# Fitting a minibinder to a DUF1952 protein

The surface we are looking at belongs to a DUF1952 domain-containing protein from Anaerolineae. It offers an exposed strand edge, a neighboring hydrophobic patch where a loop enters a helix, and a glycine-rich tail.

Here is the target: MMSKTHREILLTGLPRWLVEDYLASLGATLQHGEWVHPKGWRAQVEPAPDYQIGSLRVGQVRLRLHGSPQAVQAAWKALEPKLLRAGG

And here is the 72-residue starting binder: SSLDERIVPLLIELWARHYGEGEPEGEFYFDDPRELRIVIRALKRAERKYRGDPFKVRVIRDVIRALEAQLQ

The predicted pose of the binder on its target:
């Protein structure tokens, strides 16, 4: 049985293509709508419903990572400084 | 109003996260132009408040420009 895990985060105010740029900077390539990394993790970047406060709407993106637990953790450790610095 | 007191810091913070990537297209918009005008006025007050912080002023000006474009 192959061990697989998934990790998911909702990103507010980050445009989709900037998140994709971060994935590319780590060496992932877009293949048939999915980001594939040589170390064995994969990522999907999808639009999510807008964040709303009053009449303000803020774009949101859902980032999903999947692969072996080791691969996903490596991906998250590499992405976290970029996403958290850009997200707060 | 209390709404603009929540929205203005949020816009400044979120835009600052993306500063250097150009103007975010379609990431921030208002359904109500009256609310939008209130928020723009609050941002102009914030610009004066932070005039000793060139980075924050630049961020606030960029937000104002993007929001004023929505009034068109």
């Amino acid at each position: 049985m192959m061990s697989k895990t998934h990790r998911e985060i909702l990103l507010t105010g980050l445009p989709r293509w900037l998140v994709e740029d971060y994935l590319a900077s780590l060496g992932a390539t877009l293949q048939h709508g999915e980001w594939v990394h040589p170390k064995g993790w994969r990522a999907q970047v999808e639009p999510a419903p807008d964040y709303q406060i009053g009449s303000l709407r803020v774009g949101q993106v859902r980032l999903r990572l999947h692969g072996s637990p080791q691969a996903v953790q490596a991906a998250w450790k590499a992405l976290e400084p970029k996403l958290l610095r850009a997200g707060g | 109003s209390s709404l603009d007191e929540r929205i203005v810091p949020l816009l400044i913070e979120l835009w600052a996260r993306h500063y250097g990537e150009g103007e975010p297209e379609g990431e921030f918009y208002f359904d109500d132009p009256r609310e939008l005008r209130i928020v723009i006025r609050a941002l102009k007050r914030a610009e004066r408040k932070y005039r000793g912080d060139p980075f924050k002023v630049r961020v606030i000006r960029d937000v104002i420009r993007a929001l004023e474009a929505q009034l068109q």

Every structure and binding outcome here comes from modelling, not measurement. Each variant makes several binder replacements in the current lead, the best design so far, so explanations are inferences.

## The strand edge and the helix beside it

We begin with I7T+L11Y+E21S+D31E. Binder Ile7 and Leu11 meet target Leu56, Glu21 grazes the target's helix, and Asp31 forms a salt bridge with target Arg57. Computed binding drops sharply. No reliable pose emerges, so new contacts are unknown, but adding hydroxyls to a hydrophobic contact may be costly.

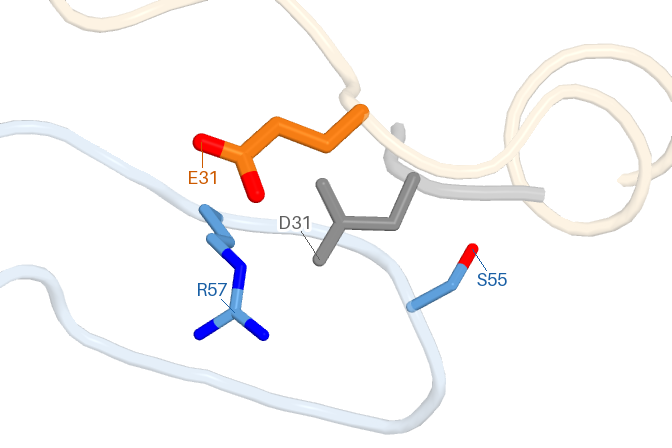
D31E, overlaid on the earlier pose near target Ser55 and Arg57, with the old side chain gray, the new orange and the target blue. Only one of the repeated predictions is pictured each time, with dashes for its possible hydrogen bonds; only those that persist from model to model count as bonds in the text.

In L3F+E21R+E27A+F28I, the outgoing Leu3, Glu27 and Phe28 rest on target Ile53, Pro15 and Val58, respectively. This variant is predicted to bind worse. Its placement is uncertain; smaller side chains at 27 and 28 may cover less surface.

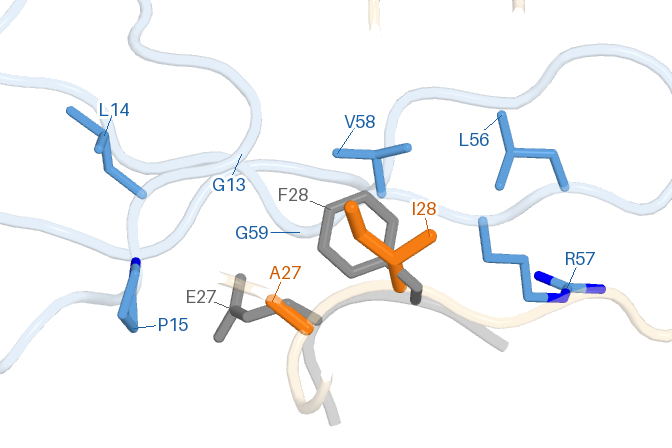
E27A+F28I near target Gly13 to Pro15 and Leu56 to Gly59.

Now take R17K+F28M+F30W+D31M. Binder Arg17 touches target Ala86, while the other three line the target's strand edge. The modelled interaction gets much weaker, with no dependable pose. Losing the Asp31 salt bridge could contribute.

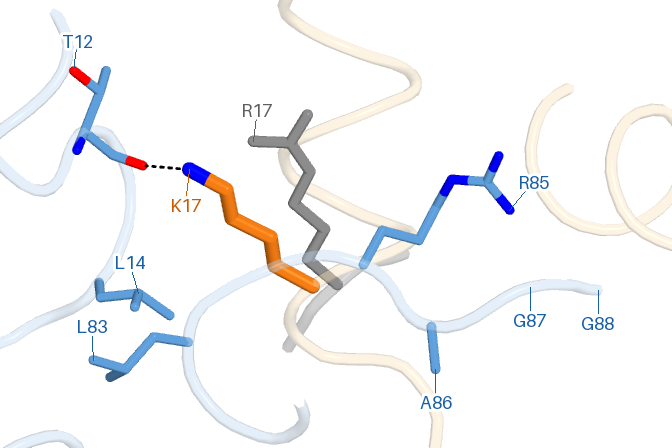
R17K near target Thr12, Leu14, Leu83 and Arg85 to Gly88.

R6G+L10F+F30L+D31A changes Arg6, which lies against target Ile53, and the lightly engaged Leu10, along with Phe30 and Asp31. The calculation strongly disfavors it and cannot place it reliably. Glycine may loosen the binder's helix, and alanine cannot form a salt bridge.

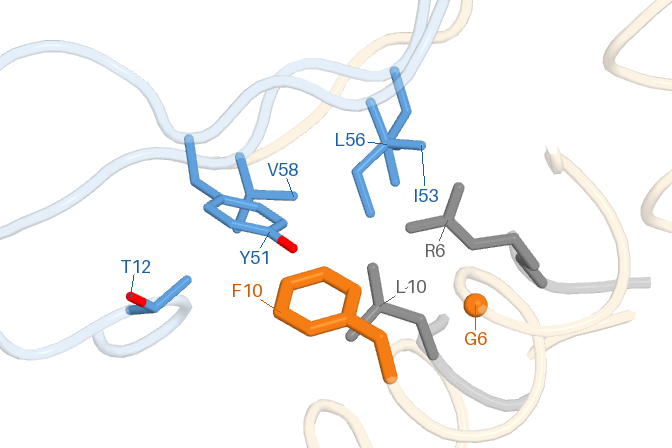
R6G+L10F near target Thr12, Tyr51, Ile53, Leu56 and Val58.

What about E21D+F30Y+D31Q? Binder Glu21 is peripheral, Phe30 covers target Leu56, and Asp31 pairs with target Arg57. Predicted binding is far worse, and the pose is unresolved. These replacements look mild, but glutamine removes a charge that may matter.

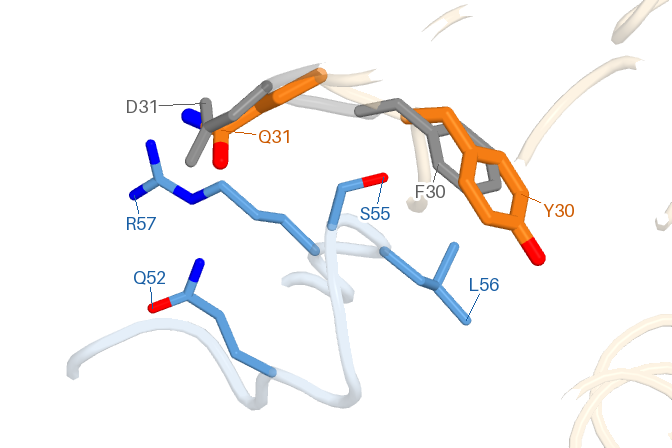
F30Y+D31Q near target Gln52, Ser55, Leu56 and Arg57.

## The paired strands and the target's turn

Consider E21Y+E27P+Y29R+E35D. Binder Glu27 and Tyr29 make backbone hydrogen bonds to target Gly59 and Arg57, while Glu35 bonds to Ser55 in the target's turn. Computed binding goes down. There are no trustworthy contacts to inspect, but proline lacks an amide hydrogen and may disturb strand pairing.

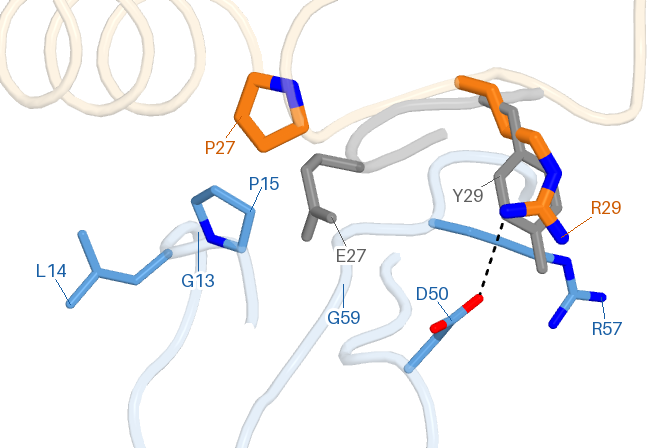
E27P+Y29R near target Gly13 to Pro15, Asp50, Arg57 and Gly59.

D4H+E27I+Y29R+E35I alters the same three hydrogen-bonding positions, plus Asp4, which has no lasting target contact. The set is predicted to impair binding greatly and leaves the pose uncertain. Isoleucine cannot reproduce Glu35's side-chain bonds, and the new arginine may repel target Arg57.

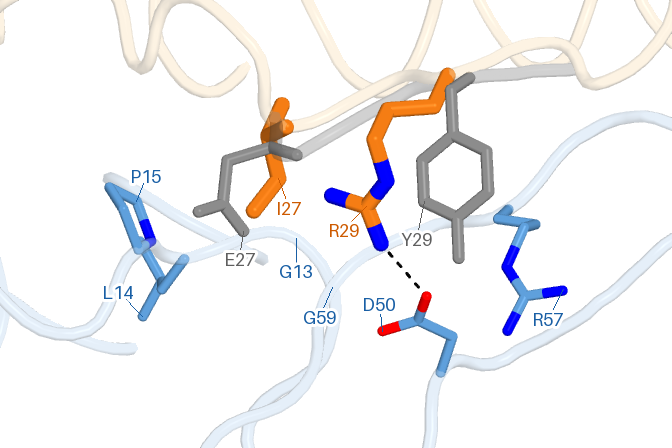
E27I+Y29R near target Gly13 to Pro15, Asp50, Arg57 and Gly59.

With R6Y+E27Q+D31Q+E35H, we replace residues touching target Ile53, Pro15, Arg57 and Ser55, respectively. The modelled interaction weakens greatly, without a settled arrangement. Removing both acids beside the target's turn is a plausible cause.

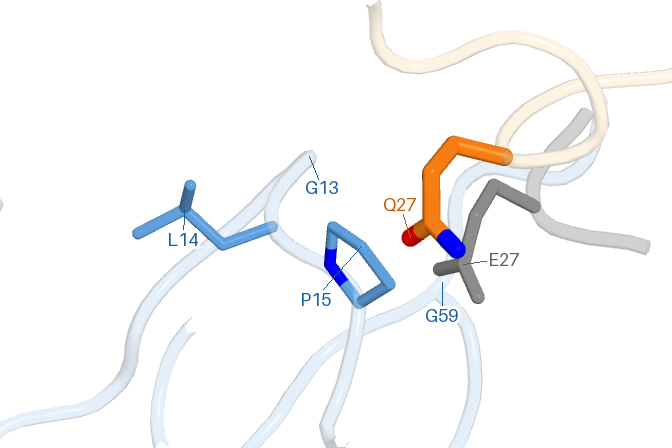
E27Q near target Gly13, Leu14, Pro15 and Gly59.

Next comes I7V+Y29A+F30Y+D31H. Binder Ile7 and Phe30 share target Leu56, while Tyr29 and Asp31 engage target Arg57. This variant is predicted to bind much worse. The model offers no firm pose, though reduced packing and a lost negative charge could both contribute.

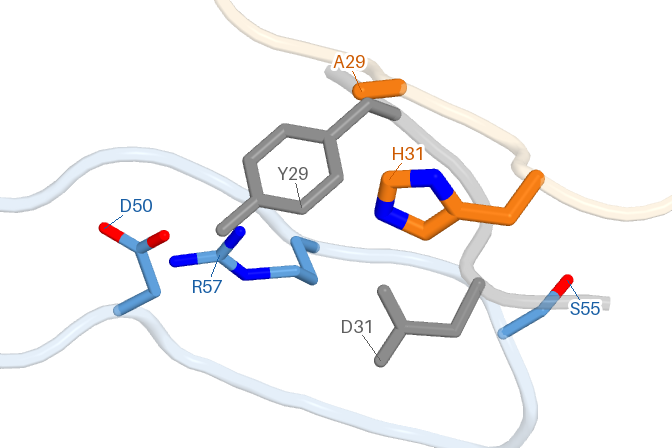
Y29A+D31H near target Asp50, Ser55 and Arg57.

E21D+Y29W+D31Q+E35T changes the peripheral Glu21 and three residues holding target Ser55 and Arg57. Computed binding falls steeply, and the geometry is unclear. Every variant lacking Asp31 has fared badly, even with glutamate there, so length may matter as well as charge.

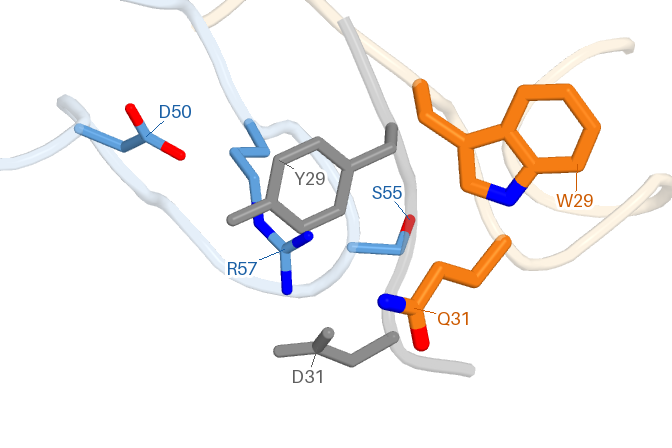
Y29W+D31Q near target Asp50, Ser55 and Arg57.

Now consider P24I+F28Y+Y29E. Binder Pro24 has no persistent contact, Phe28 rests on target Val58, and Tyr29 pairs with target Arg57 through the backbone. The modelled interaction gets much stronger, and this variant becomes the current lead.

Binder Glu29 keeps the backbone bond and adds a salt bridge, giving target Arg57 two acidic partners. Ile24 reaches target Pro15, and Tyr28 stays on target Val58. Elsewhere, binder His18 gains contacts with target Tyr22, and Glu27 with target Leu14, while Ile7 leaves target Leu56 and Arg17 leaves target Ala86. The added charge pairing and hydrophobic cover probably help, though we cannot separate their contributions.

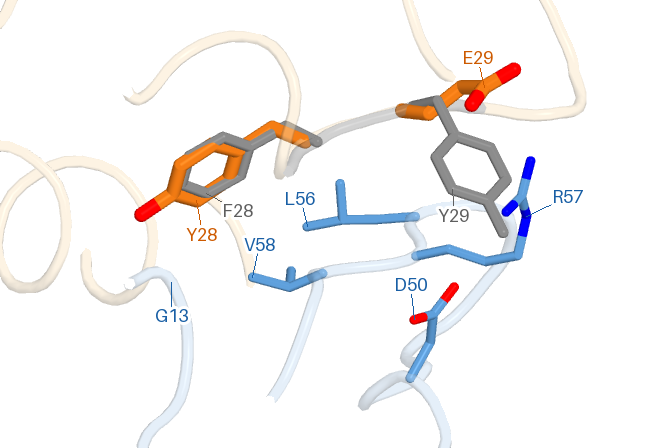
F28Y+Y29E near target Gly13, Asp50 and Leu56 to Val58.

## The binder's loop and the target's tail

On that background comes R6Y+Y19F+E23P+E27I. Binder Arg6 touches target Ile53, Tyr19 has no steady partner, and Glu23 brushes target Pro15 and Trp17. Glu27 lies across target Gly13 to Pro15 and bonds to target Gly59. Computed binding goes up, and all four replacements join the current lead.

Binder Pro23 now sits against target Trp17 and hydrogen-bonds to it through its backbone, while Phe19's backbone bonds to target Arg85. Tyr6 retains target Ile53, and Ile27 keeps the strand bond and the packing on target Gly13 and Pro15. Binder Tyr28 gains a hydrogen bond to the backbone of target Gly13, and Phe55 reaches target Gly87. In exchange, binder Leu3 loses target Gly54, and His18 loses target Tyr22.

Proline may steady the loop while offering a ring to the tryptophan. Notice that R6Y and E27I also appear in disfavored variants: a group's outcome does not tell us the worth of each member.

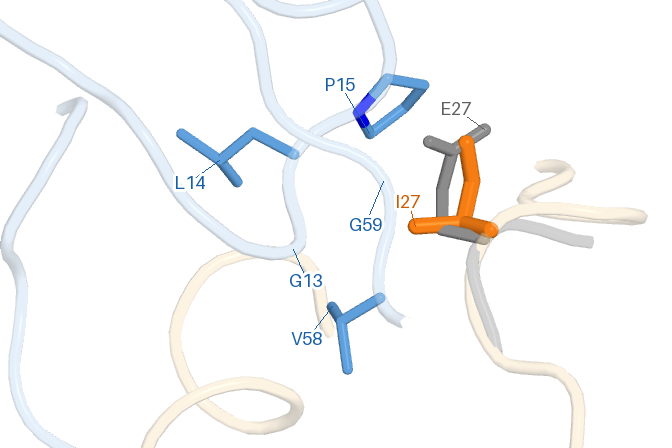
E27I near target Gly13 to Pro15, Val58 and Gly59.

L10H+L11M+I24A+E29D replaces the partners of target Tyr51, Leu56, Pro15 and Arg57, respectively. It is heavily disfavored by the calculation and has no clear pose. Aspartate keeps the charge but may lack the reach, and alanine offers less hydrophobic surface.

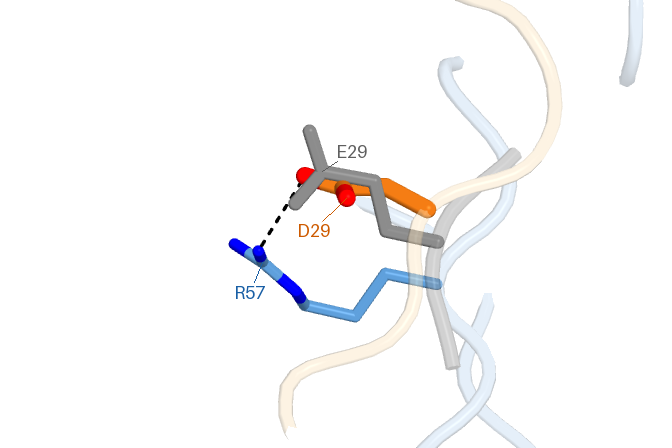
E29D near target Arg57.

Turn to R17L+I24W+E35S. Binder Arg17 now bonds through its backbone to target Arg85, Ile24 covers target Pro15, and Glu35 holds target Ser55. Predicted binding is much worse, with the placement in doubt. Tryptophan may crowd the loop, and serine may fall short of the target's turn.

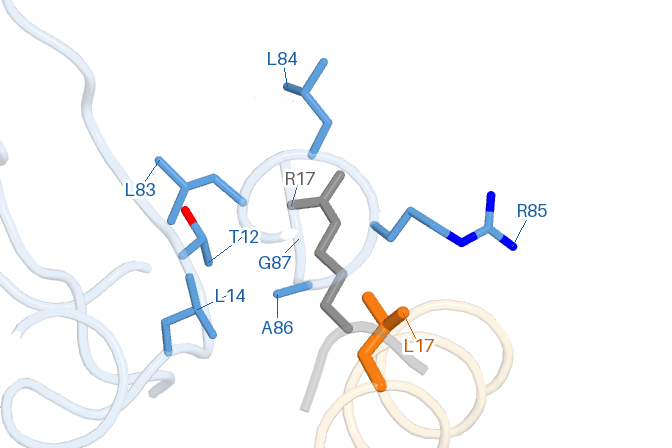
R17L near target Thr12, Leu14 and Leu83 to Gly87.

In L14A+R17Q+G22A+F55D, the original residues meet target Thr12, Arg85, Trp17 (only lightly) and Gly87, respectively. The modelled interaction becomes far weaker. No convincing pose shows why, but losing two large hydrophobic side chains could harm both the interface and the binder's fold.

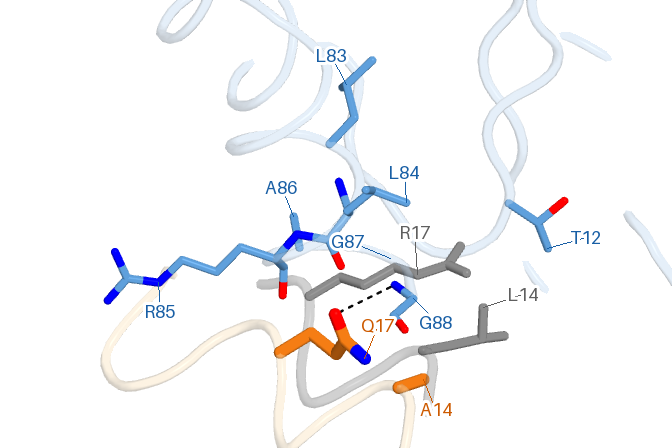
L14A+R17Q near target Thr12 and Leu83 to Gly88.

Then we have E21K+P23M+E29V+F55T. Binder Glu21 and Glu29 form salt bridges with target Arg85 and Arg57, while Pro23 and Phe55 touch target Trp17 and Gly87. The combination is predicted to impair binding severely. Its contacts are uncertain, but reversing one charge and removing another probably sacrifices both bridges.

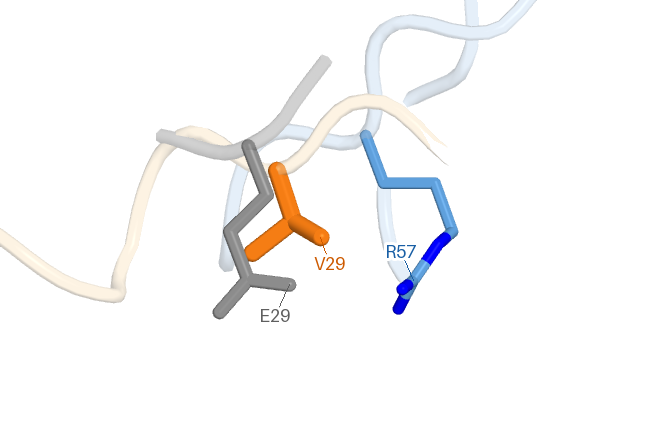
E29V near target Arg57.

## The whole interface

The best design carries P24I+F28Y+Y29E and R6Y+Y19F+E23P+E27I, and is predicted to bind far better than the start, with a confidently modelled interface.

Its sequence is: SSLDEYIVPLLIELWARHFGEGPIEGIYEFDDPRELRIVIRALKRAERKYRGDPFKVRVIRDVIRALEAQLQ

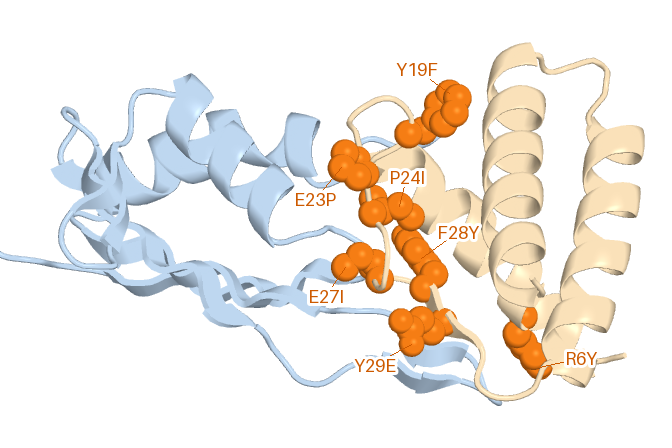
The final complex, with the target pale blue, the binder pale orange and side chains that differ from the start as orange spheres.

So what does this target want? The predictions favor backbone pairing from binder positions 27, 29 and 31 along its strand edge, supported by well-placed acids: Glu29 and Asp31 for target Arg57, Glu35 for target Ser55, and Glu21 for target Arg85.

Around these, they favor hydrophobic and aromatic side chains. Binder Tyr6, Ile7, Leu10, Leu11 and Phe30 cover target Tyr51, Ile53 and Leu56. Ile24 and Ile27 meet target Pro15, Pro23 meets target Trp17, and Phe55 meets the target's tail. Tyr28 supplies both packing and a hydrogen bond.

No replacement is tested alone, but the calculations argue against combinations that remove the acids facing target Arg57 and Ser55, change their reach, or trim away the hydrophobic contacts.